The site on this aspartyl protease from Bacilli posed a problem of mixed chemistry. Aromatic and aliphatic side chains lay among acidic residues, an arginine and loops with exposed backbone, so a binder had to cover a greasy surface without stranding the polar groups around it.

Target sequence: MQLIFENGLLLSTIEICYKGKRKCLNRVAIDSGSSHSFIDIDSVQDLGVAFENGDPIVRHFGIGGSEYSFSKILDYVKIGEKTFHKVPVDFGPLREWDIHGLIGLDILKSGEFLLDLKHLKLITMDERKLA

Starting minibinder, 94 residues: SISRPELAEELRQALARFKVSIIEEMAAYARELGLDTEETREMTARWADQMGAVLMRMFAASPGMTPEEARGDLEAIKRAARRLLRHELRLLAQ

Here is the predicted structure of the unmutated complex.
Amino acid sequence: MQLIFENGLLLSTIEICYKGKRKCLNRVAIDSGSSHSFIDIDSVQDLGVAFENGDPIVRHFGIGGSEYSFSKILDYVKIGEKTFHKVPVDFGPLREWDIHGLIGLDILKSGEFLLDLKHLKLITMDERKLA
Amino acid sequence: SISRPELAEELRQALARFKVSIIEEMAAYARELGLDTEETREMTARWADQMGAVLMRMFAASPGMTPEEARGDLEAIKRAARRLLRHELRLLAQ
């Protein structure tokens, strides 16, 4: 999958599905420094993603301090040619960046992705074998 | 120096003050959106209680948490509650 390098970020486009509703979400940063994947709550308002009683509340701690979010299970997340089913993802405000989400180690490691910084690509082990 | 019971009480009092203020803030926002203000107050009270309980559980589970970290988490809980409540109200107004 081809990435875009902009303002120090590696940006992707992914497809997500929640309760049967699909959306292609652009400006999703590849962030191997994050343990969890995160989606900006305002960027998915049309999918009806909202905090509900009983949803897990998740703490994120980083350089700017802590942030709290909620977790939902998406029907799937599609990244390039790879689809992940029943994926827990964190939702909350992305306060300081013009980005719509972060793909963290939970997905990057599970998908066995390789980050090719020379060609700005996120590739799978299957794609590596064919090259 | 502040003891952990004193810090816990500080957090509880701050959460109580936040609950009062966020209820009125969200009622005002609901009014702007044409939503029922009493339903908004009730929903906001439940969310504030739930988010406050999360903070207190996190504090209790983290005996090494400094007062500065605990107060930072309090501010983070307030930010999350405000943003998520505003998002919920916008969904209801659609």

All structures and binding effects described here were computed, and none was measured. At the start, the binder's second helix lay across target F51, I57 and R59. Its third helix ran from target R59 and Y68, past F70, to the target helix bearing I41, D42 and Q45. Each round mutated the current lead, initially this starting design, and was judged against it.

In round 1, D73T was predicted to weaken binding. On the third helix, binder D73 had formed a salt bridge with target R59 and hydrogen bonds with target S66 and Y68. The variant could not be placed reliably, probably because a neutral, branched threonine could not replace the carboxylate in that network.

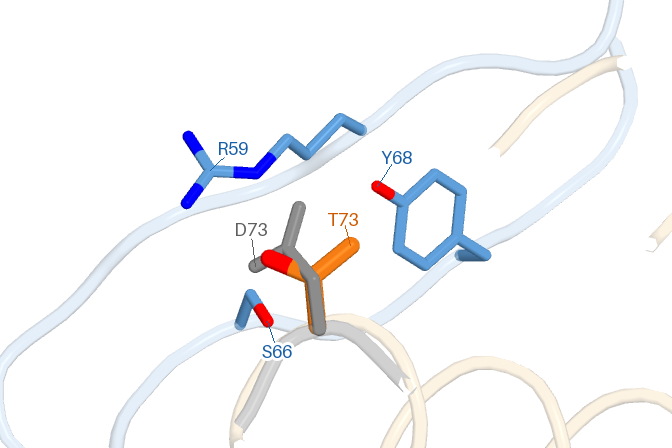
D73T laid onto the earlier design's pose, with the old side chain gray, the new one orange and target R59, S66 and Y68 blue. Each close-up shows one of several predicted models, with close polar atoms joined by dashes; only those that persist from model to model count as bonds in the text.

W47D, in round 2, was predicted to strengthen binding. Both residues at this second-helix position touched target F51, but binder Q50 now hydrogen-bonded to the backbone of target G54 and D55, and the backbone of binder R46 to target N53. Removing the bulky indole may have let the helix settle against this polar loop. The variant became the current lead.

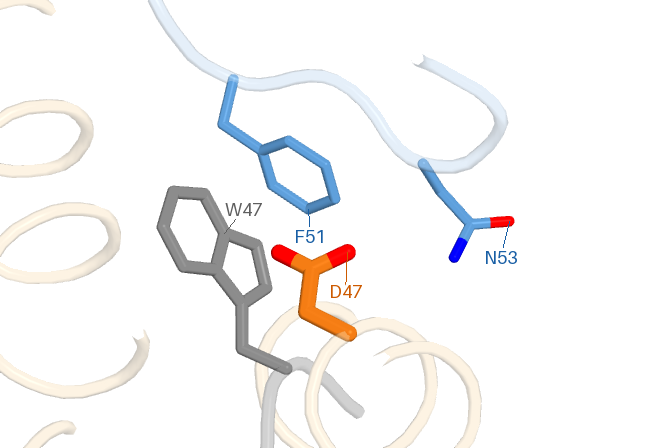
W47D beside target F51 and N53.

Round 3 tried Q50N, and predicted affinity decreased sharply. Binder Q50 had rested against target F51 and I57 while hydrogen-bonding to N53 and the backbone of G54 and D55. No dependable binding arrangement emerged for the variant. Asparagine keeps the amide but is one methylene shorter, which suggested that reach mattered.

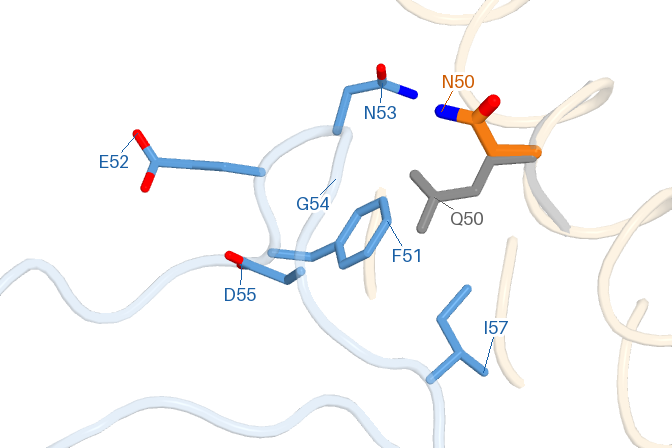
Q50N laid onto the earlier design's pose, with target F51 through D55 and I57.

In round 4, I77V was predicted to destabilize the complex severely. Binder I77, on the third helix, had leaned on target Y68, and with valine the binder's placement became uncertain. The smaller side chain may have left the space beside the ring underfilled.

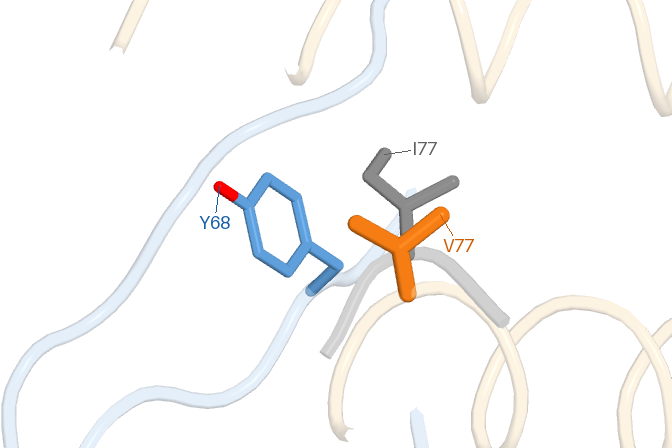
I77V next to target Y68.

M58N followed in round 5 and was predicted to bind far more tightly. Like methionine, this second-helix asparagine lay against target R59, and it added a hydrogen bond to target Y68, while binder Q50 lost contact with target F51. The benefit could have come from the new bond or simply from removing a long, flexible side chain. The current lead now carried W47D/M58N.

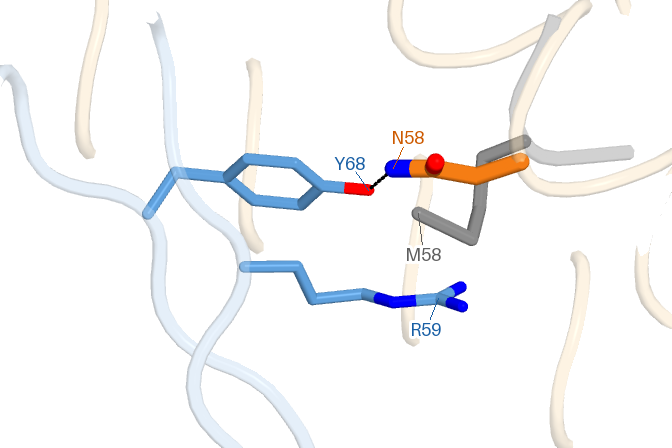
M58N with target R59 and Y68.

Round 6 combined N58M/G72S/H87N, and predicted affinity decreased. Restoring methionine removed the bond from position 58 to target Y68. Binder G72 had only grazed target S66, and serine found no lasting partner. Near the end of the third helix, N87 kept target I41 but lost histidine's contacts with Q45, A50 and the V49 backbone. Undoing the previous gain was a plausible cause, although the mutations were not separated here.

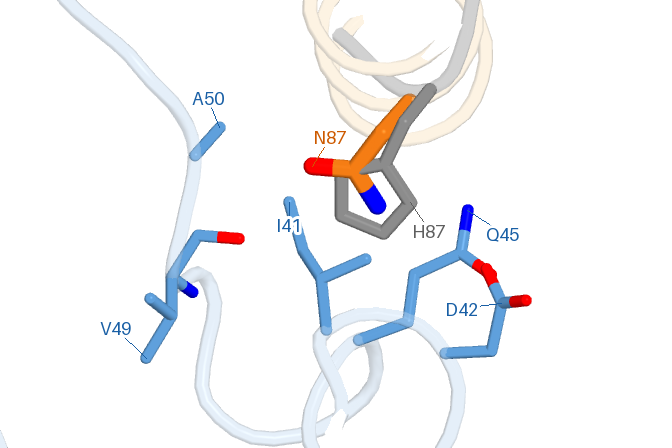
H87N among target I41, D42, Q45, V49 and A50.

Round 7 repeated Q50N on the current lead, where it was again predicted to weaken binding greatly. Glutamine had still been bonded to the target loop from N53 to D55, and the shorter amide again left the binder without a credible placement. Binder N58 evidently did not compensate.

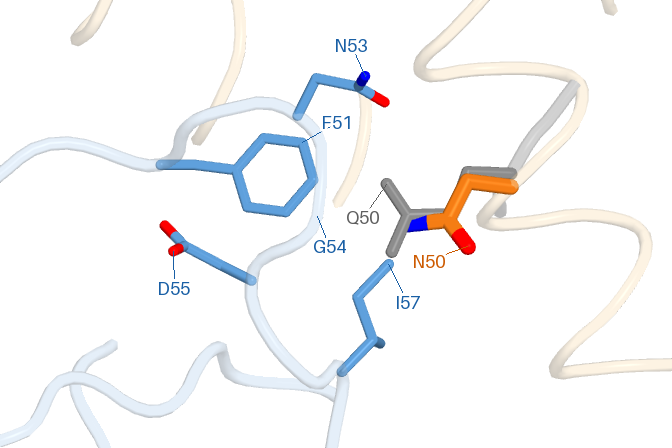
Q50N near target F51, N53, G54, D55 and I57.

The H87M variant of round 8 was predicted to bind more weakly. Methionine still touched target I41 and Q45, but lost A50 and the hydrogen bond to the V49 backbone. Binder E88 also left target A50, while binder Q50 regained target F51. These shifts did not reveal which, if any, caused the decline.

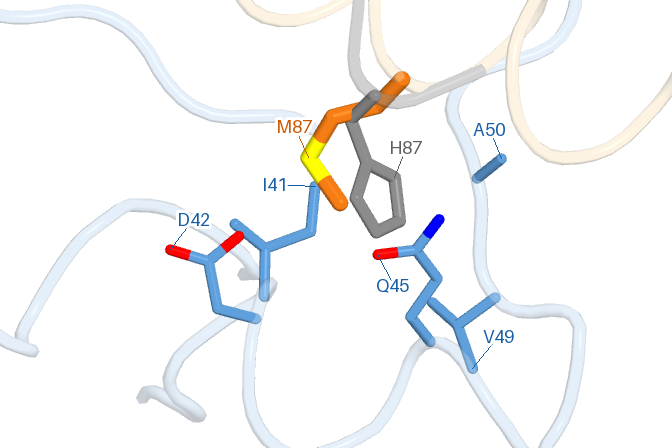
H87M with target I41, D42, Q45, V49 and A50.

Round 9 returned to I77V, which was predicted to destabilize the complex, though less severely than before. This time the binder had a defined position, with valine touching target Y68 as isoleucine had. The unchanged partner did not explain the loss, but thinner coverage of the ring would fit both valine results.

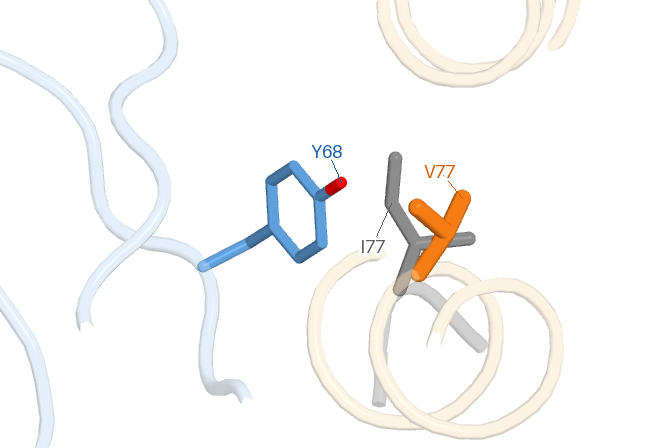
I77V and target Y68.

With L91V in round 10, predicted affinity increased. At the end of the third helix, valine kept leucine's contacts with target Q45, G48 and A50. Binder L85 now reached target F51, and the binder's terminal Q94 hydrogen-bonded to the side chain and backbone of target Q45. A shorter side chain may have allowed this end to sit closer. L91V joined the current lead.

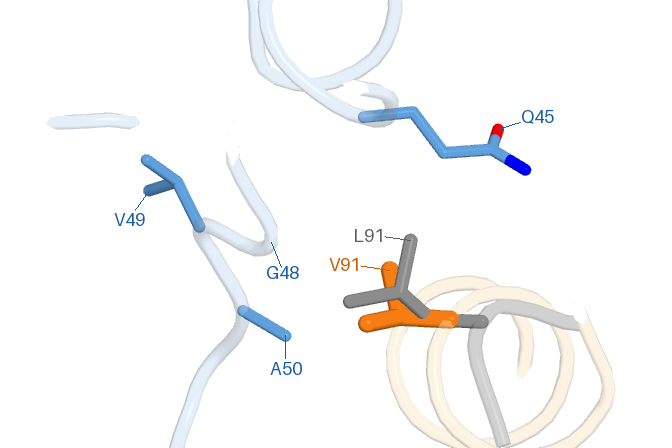
L91V beside target Q45, G48, V49 and A50.

In round 11, Q50N/D73I/R83W was predicted to weaken binding greatly, and the variant had no trustworthy docked position. In the current lead, Q50 had held the target's N53 to D55 loop, D73 had paired with target R59, and R83 had touched target P93. Earlier rounds made the first two mutations likely contributors, while the effect of R83W remained unknown.

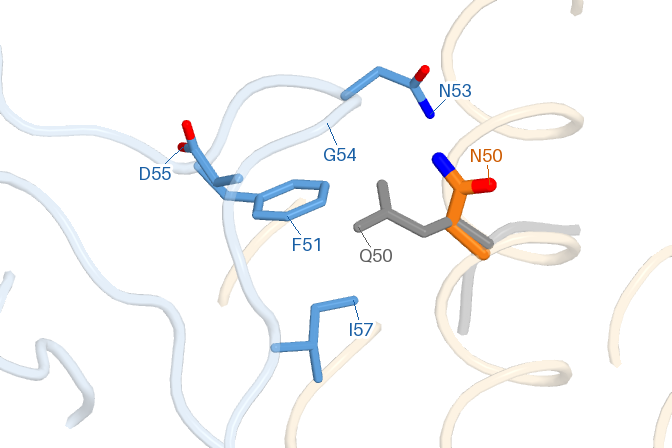
Q50N laid onto the earlier design's pose, near target F51, N53, G54, D55 and I57.

Round 12 tested H87N alone, and predicted affinity was essentially unchanged. Asparagine retained only target I41, giving up Q45, A50 and the V49 backbone bond. Binder L85 also lost target F51, and binder Q94 its bond to the target Q45 side chain. The contacts did not explain this tolerance, which argued against blaming the H87M result on the missing backbone bond alone. The current lead kept H87.

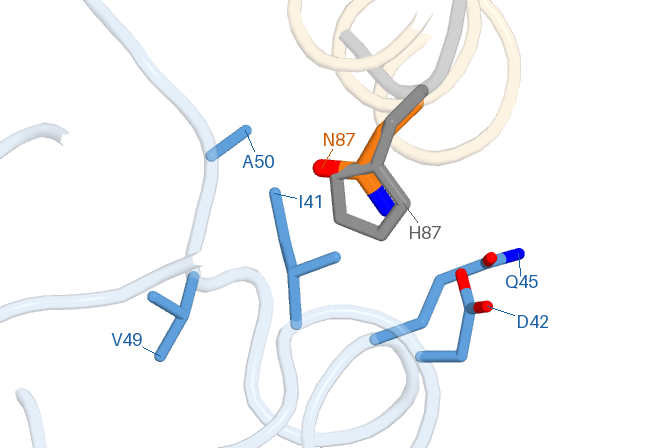
H87N alongside target I41, D42, Q45, V49 and A50.

Round 13 introduced R83H/L84I/E88K along the third helix, and the set was predicted to stabilize the complex. H83 kept target P93 and added a hydrogen bond to target D42. I84 and K88 retained target F70 and A50, respectively, and both reached target F51, which binder L85 released. Better coverage of that ring, the new bond or lysine's charge near an acidic surface could each have helped, but none was isolated. All three mutations entered the current lead.

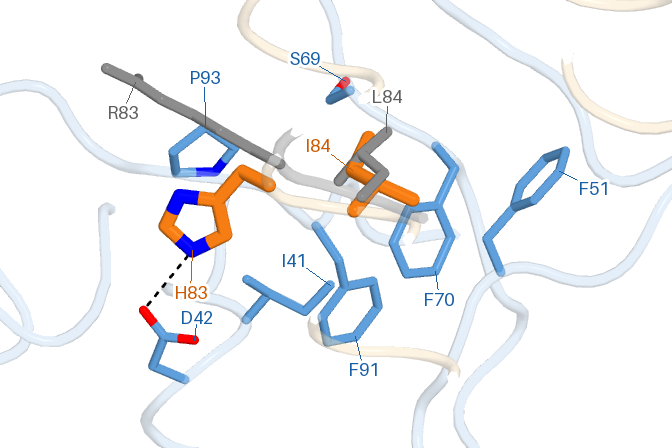
L84I and R83H with target residues including D42, F51, F70 and P93.

R46K/N58D/Q94R, in round 14, was predicted to leave binding about the same. K46 preserved the bond to target N53, as expected for a contact made by backbone. D58 stayed against target R59, but both it and binder D73 lost their hold on target Y68. R94 exchanged hydrogen bonds to target Q45 for contact with target D46. Gains and losses may have offset each other, and the set was not kept.

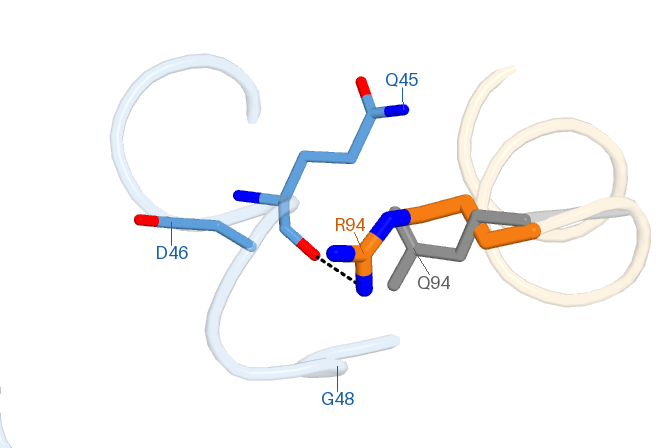
Q94R near target Q45, D46 and G48.

In round 15, S62R made no appreciable difference to predicted affinity. Binder S62, in the loop after the second helix, had hydrogen-bonded to target R59, whereas arginine put a positive charge near it. The loop may have been exposed enough for water to soften the repulsion. Serine stayed.

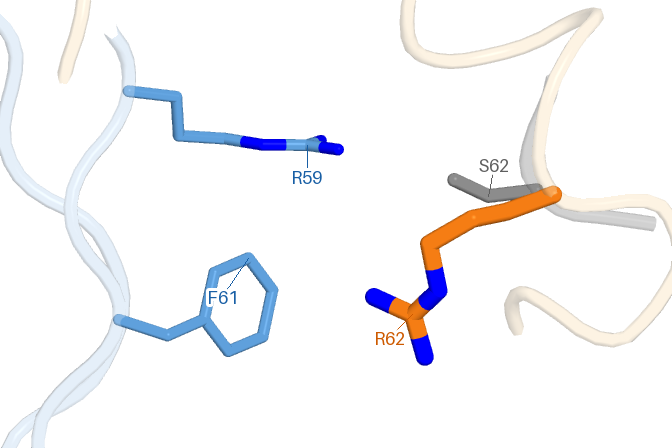
S62R with target R59 and F61.

The I84F variant of round 16 was predicted to bind about as tightly as the current lead. Phenylalanine kept target F51 and F70 and extended to I41 and S69, but binder A80 lost target Y68. The larger ring seemed to redistribute packing without improving it, and it was not adopted.

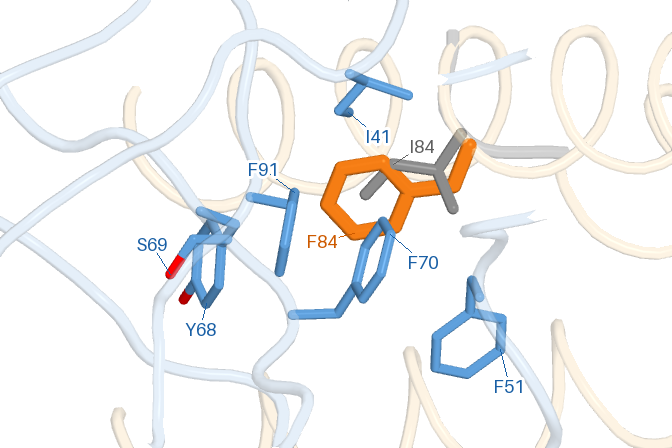
I84F among target I41, F51, Y68, S69, F70 and F91.

Round 17 brought R46L/N58I/I77L, with little change in the predicted stability of the complex. L46 maintained the backbone bond to target N53, and L77 remained on target Y68. I58 touched target R59 and Y68 without a hydrogen bond. Binder D73 gained packing against R59, while binder S62 lost its bond to it. The set was not carried forward, but it suggested that position 58 need not be polar, at least in this combination.

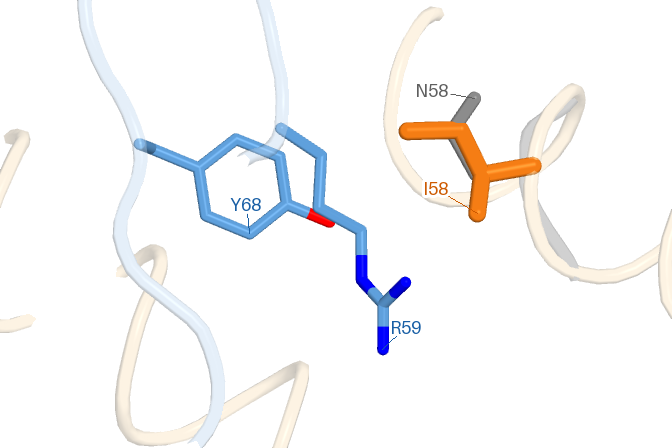
N58I beside target R59 and Y68.

With I77F in round 18, predicted affinity held roughly steady. Phenylalanine still met target Y68, although binder N58 lost its hydrogen bond to that residue, binder A76 lost contact with it, and binder Q50 left target I57. The larger ring may have made up for the contacts it displaced. The current lead retained I77.

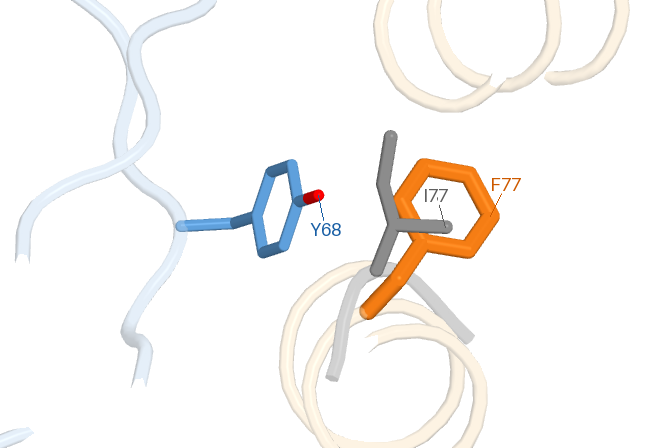
I77F next to target Y68.

In round 19, Q50Y was predicted to neither strengthen nor weaken binding appreciably. Tyrosine lost the hydrogen bond to target N53 but kept those to the G54 and D55 backbone, and lay along these residues as well as F51 and I57. Set beside Q50N, this suggested that reaching the loop mattered more than having an amide. The current lead was unchanged.

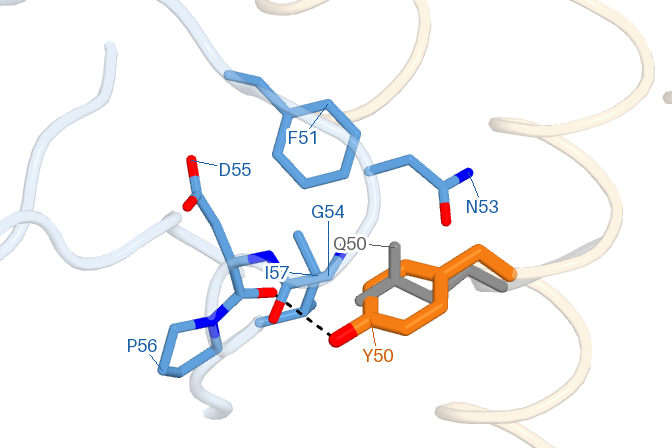
Q50Y with target F51 and N53 through I57.

The best design overall was the lead established in round 13, carrying W47D/M58N/R83H/L84I/E88K/L91V. It was predicted to bind far more tightly than the starting design.

Final sequence: SISRPELAEELRQALARFKVSIIEEMAAYARELGLDTEETREMTARDADQMGAVLMRNFAASPGMTPEEARGDLEAIKRAARHILRHKLRVLAQ

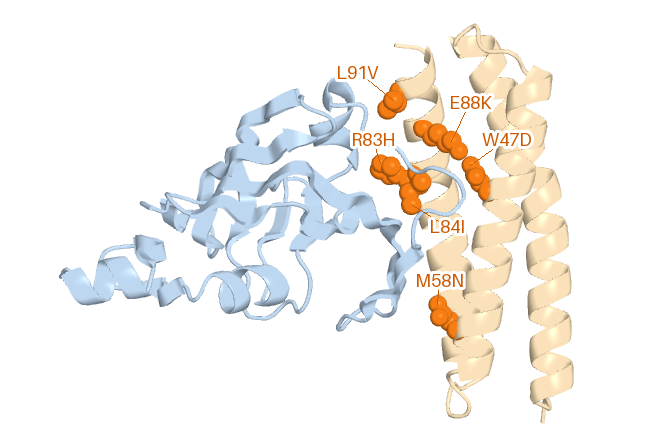
The whole final complex, with the target pale blue, the binder pale orange and side chains that differ from the start as orange spheres.

The predictions favored polar anchors on either side of well-fitted hydrophobic packing. Binder position 50 needed a hydrogen-bonding side chain long enough to reach the backbone of target G54 and D55, which glutamine and tyrosine both did. Position 73 favored aspartate, facing target R59, S66 and Y68. Position 77 needed a hydrophobic residue at least as large as isoleucine against target Y68, while isoleucine and phenylalanine served equally at 84 against target F51 and F70.

Around these positions, the predictions favored less bulk: aspartate over tryptophan at binder 47, asparagine over methionine at 58, and valine over leucine at 91. The hydrogen bond from N58 appeared dispensable, and H83, I84 and K88 were supported only as a group. Binder positions 46, 62 and 94 tolerated the replacements tried, 46 and 94 only in combinations. The changes to avoid, on these predictions, were shortening binder Q50 or I77, removing the carboxylate at 73, and placing methionine at 58 or 87.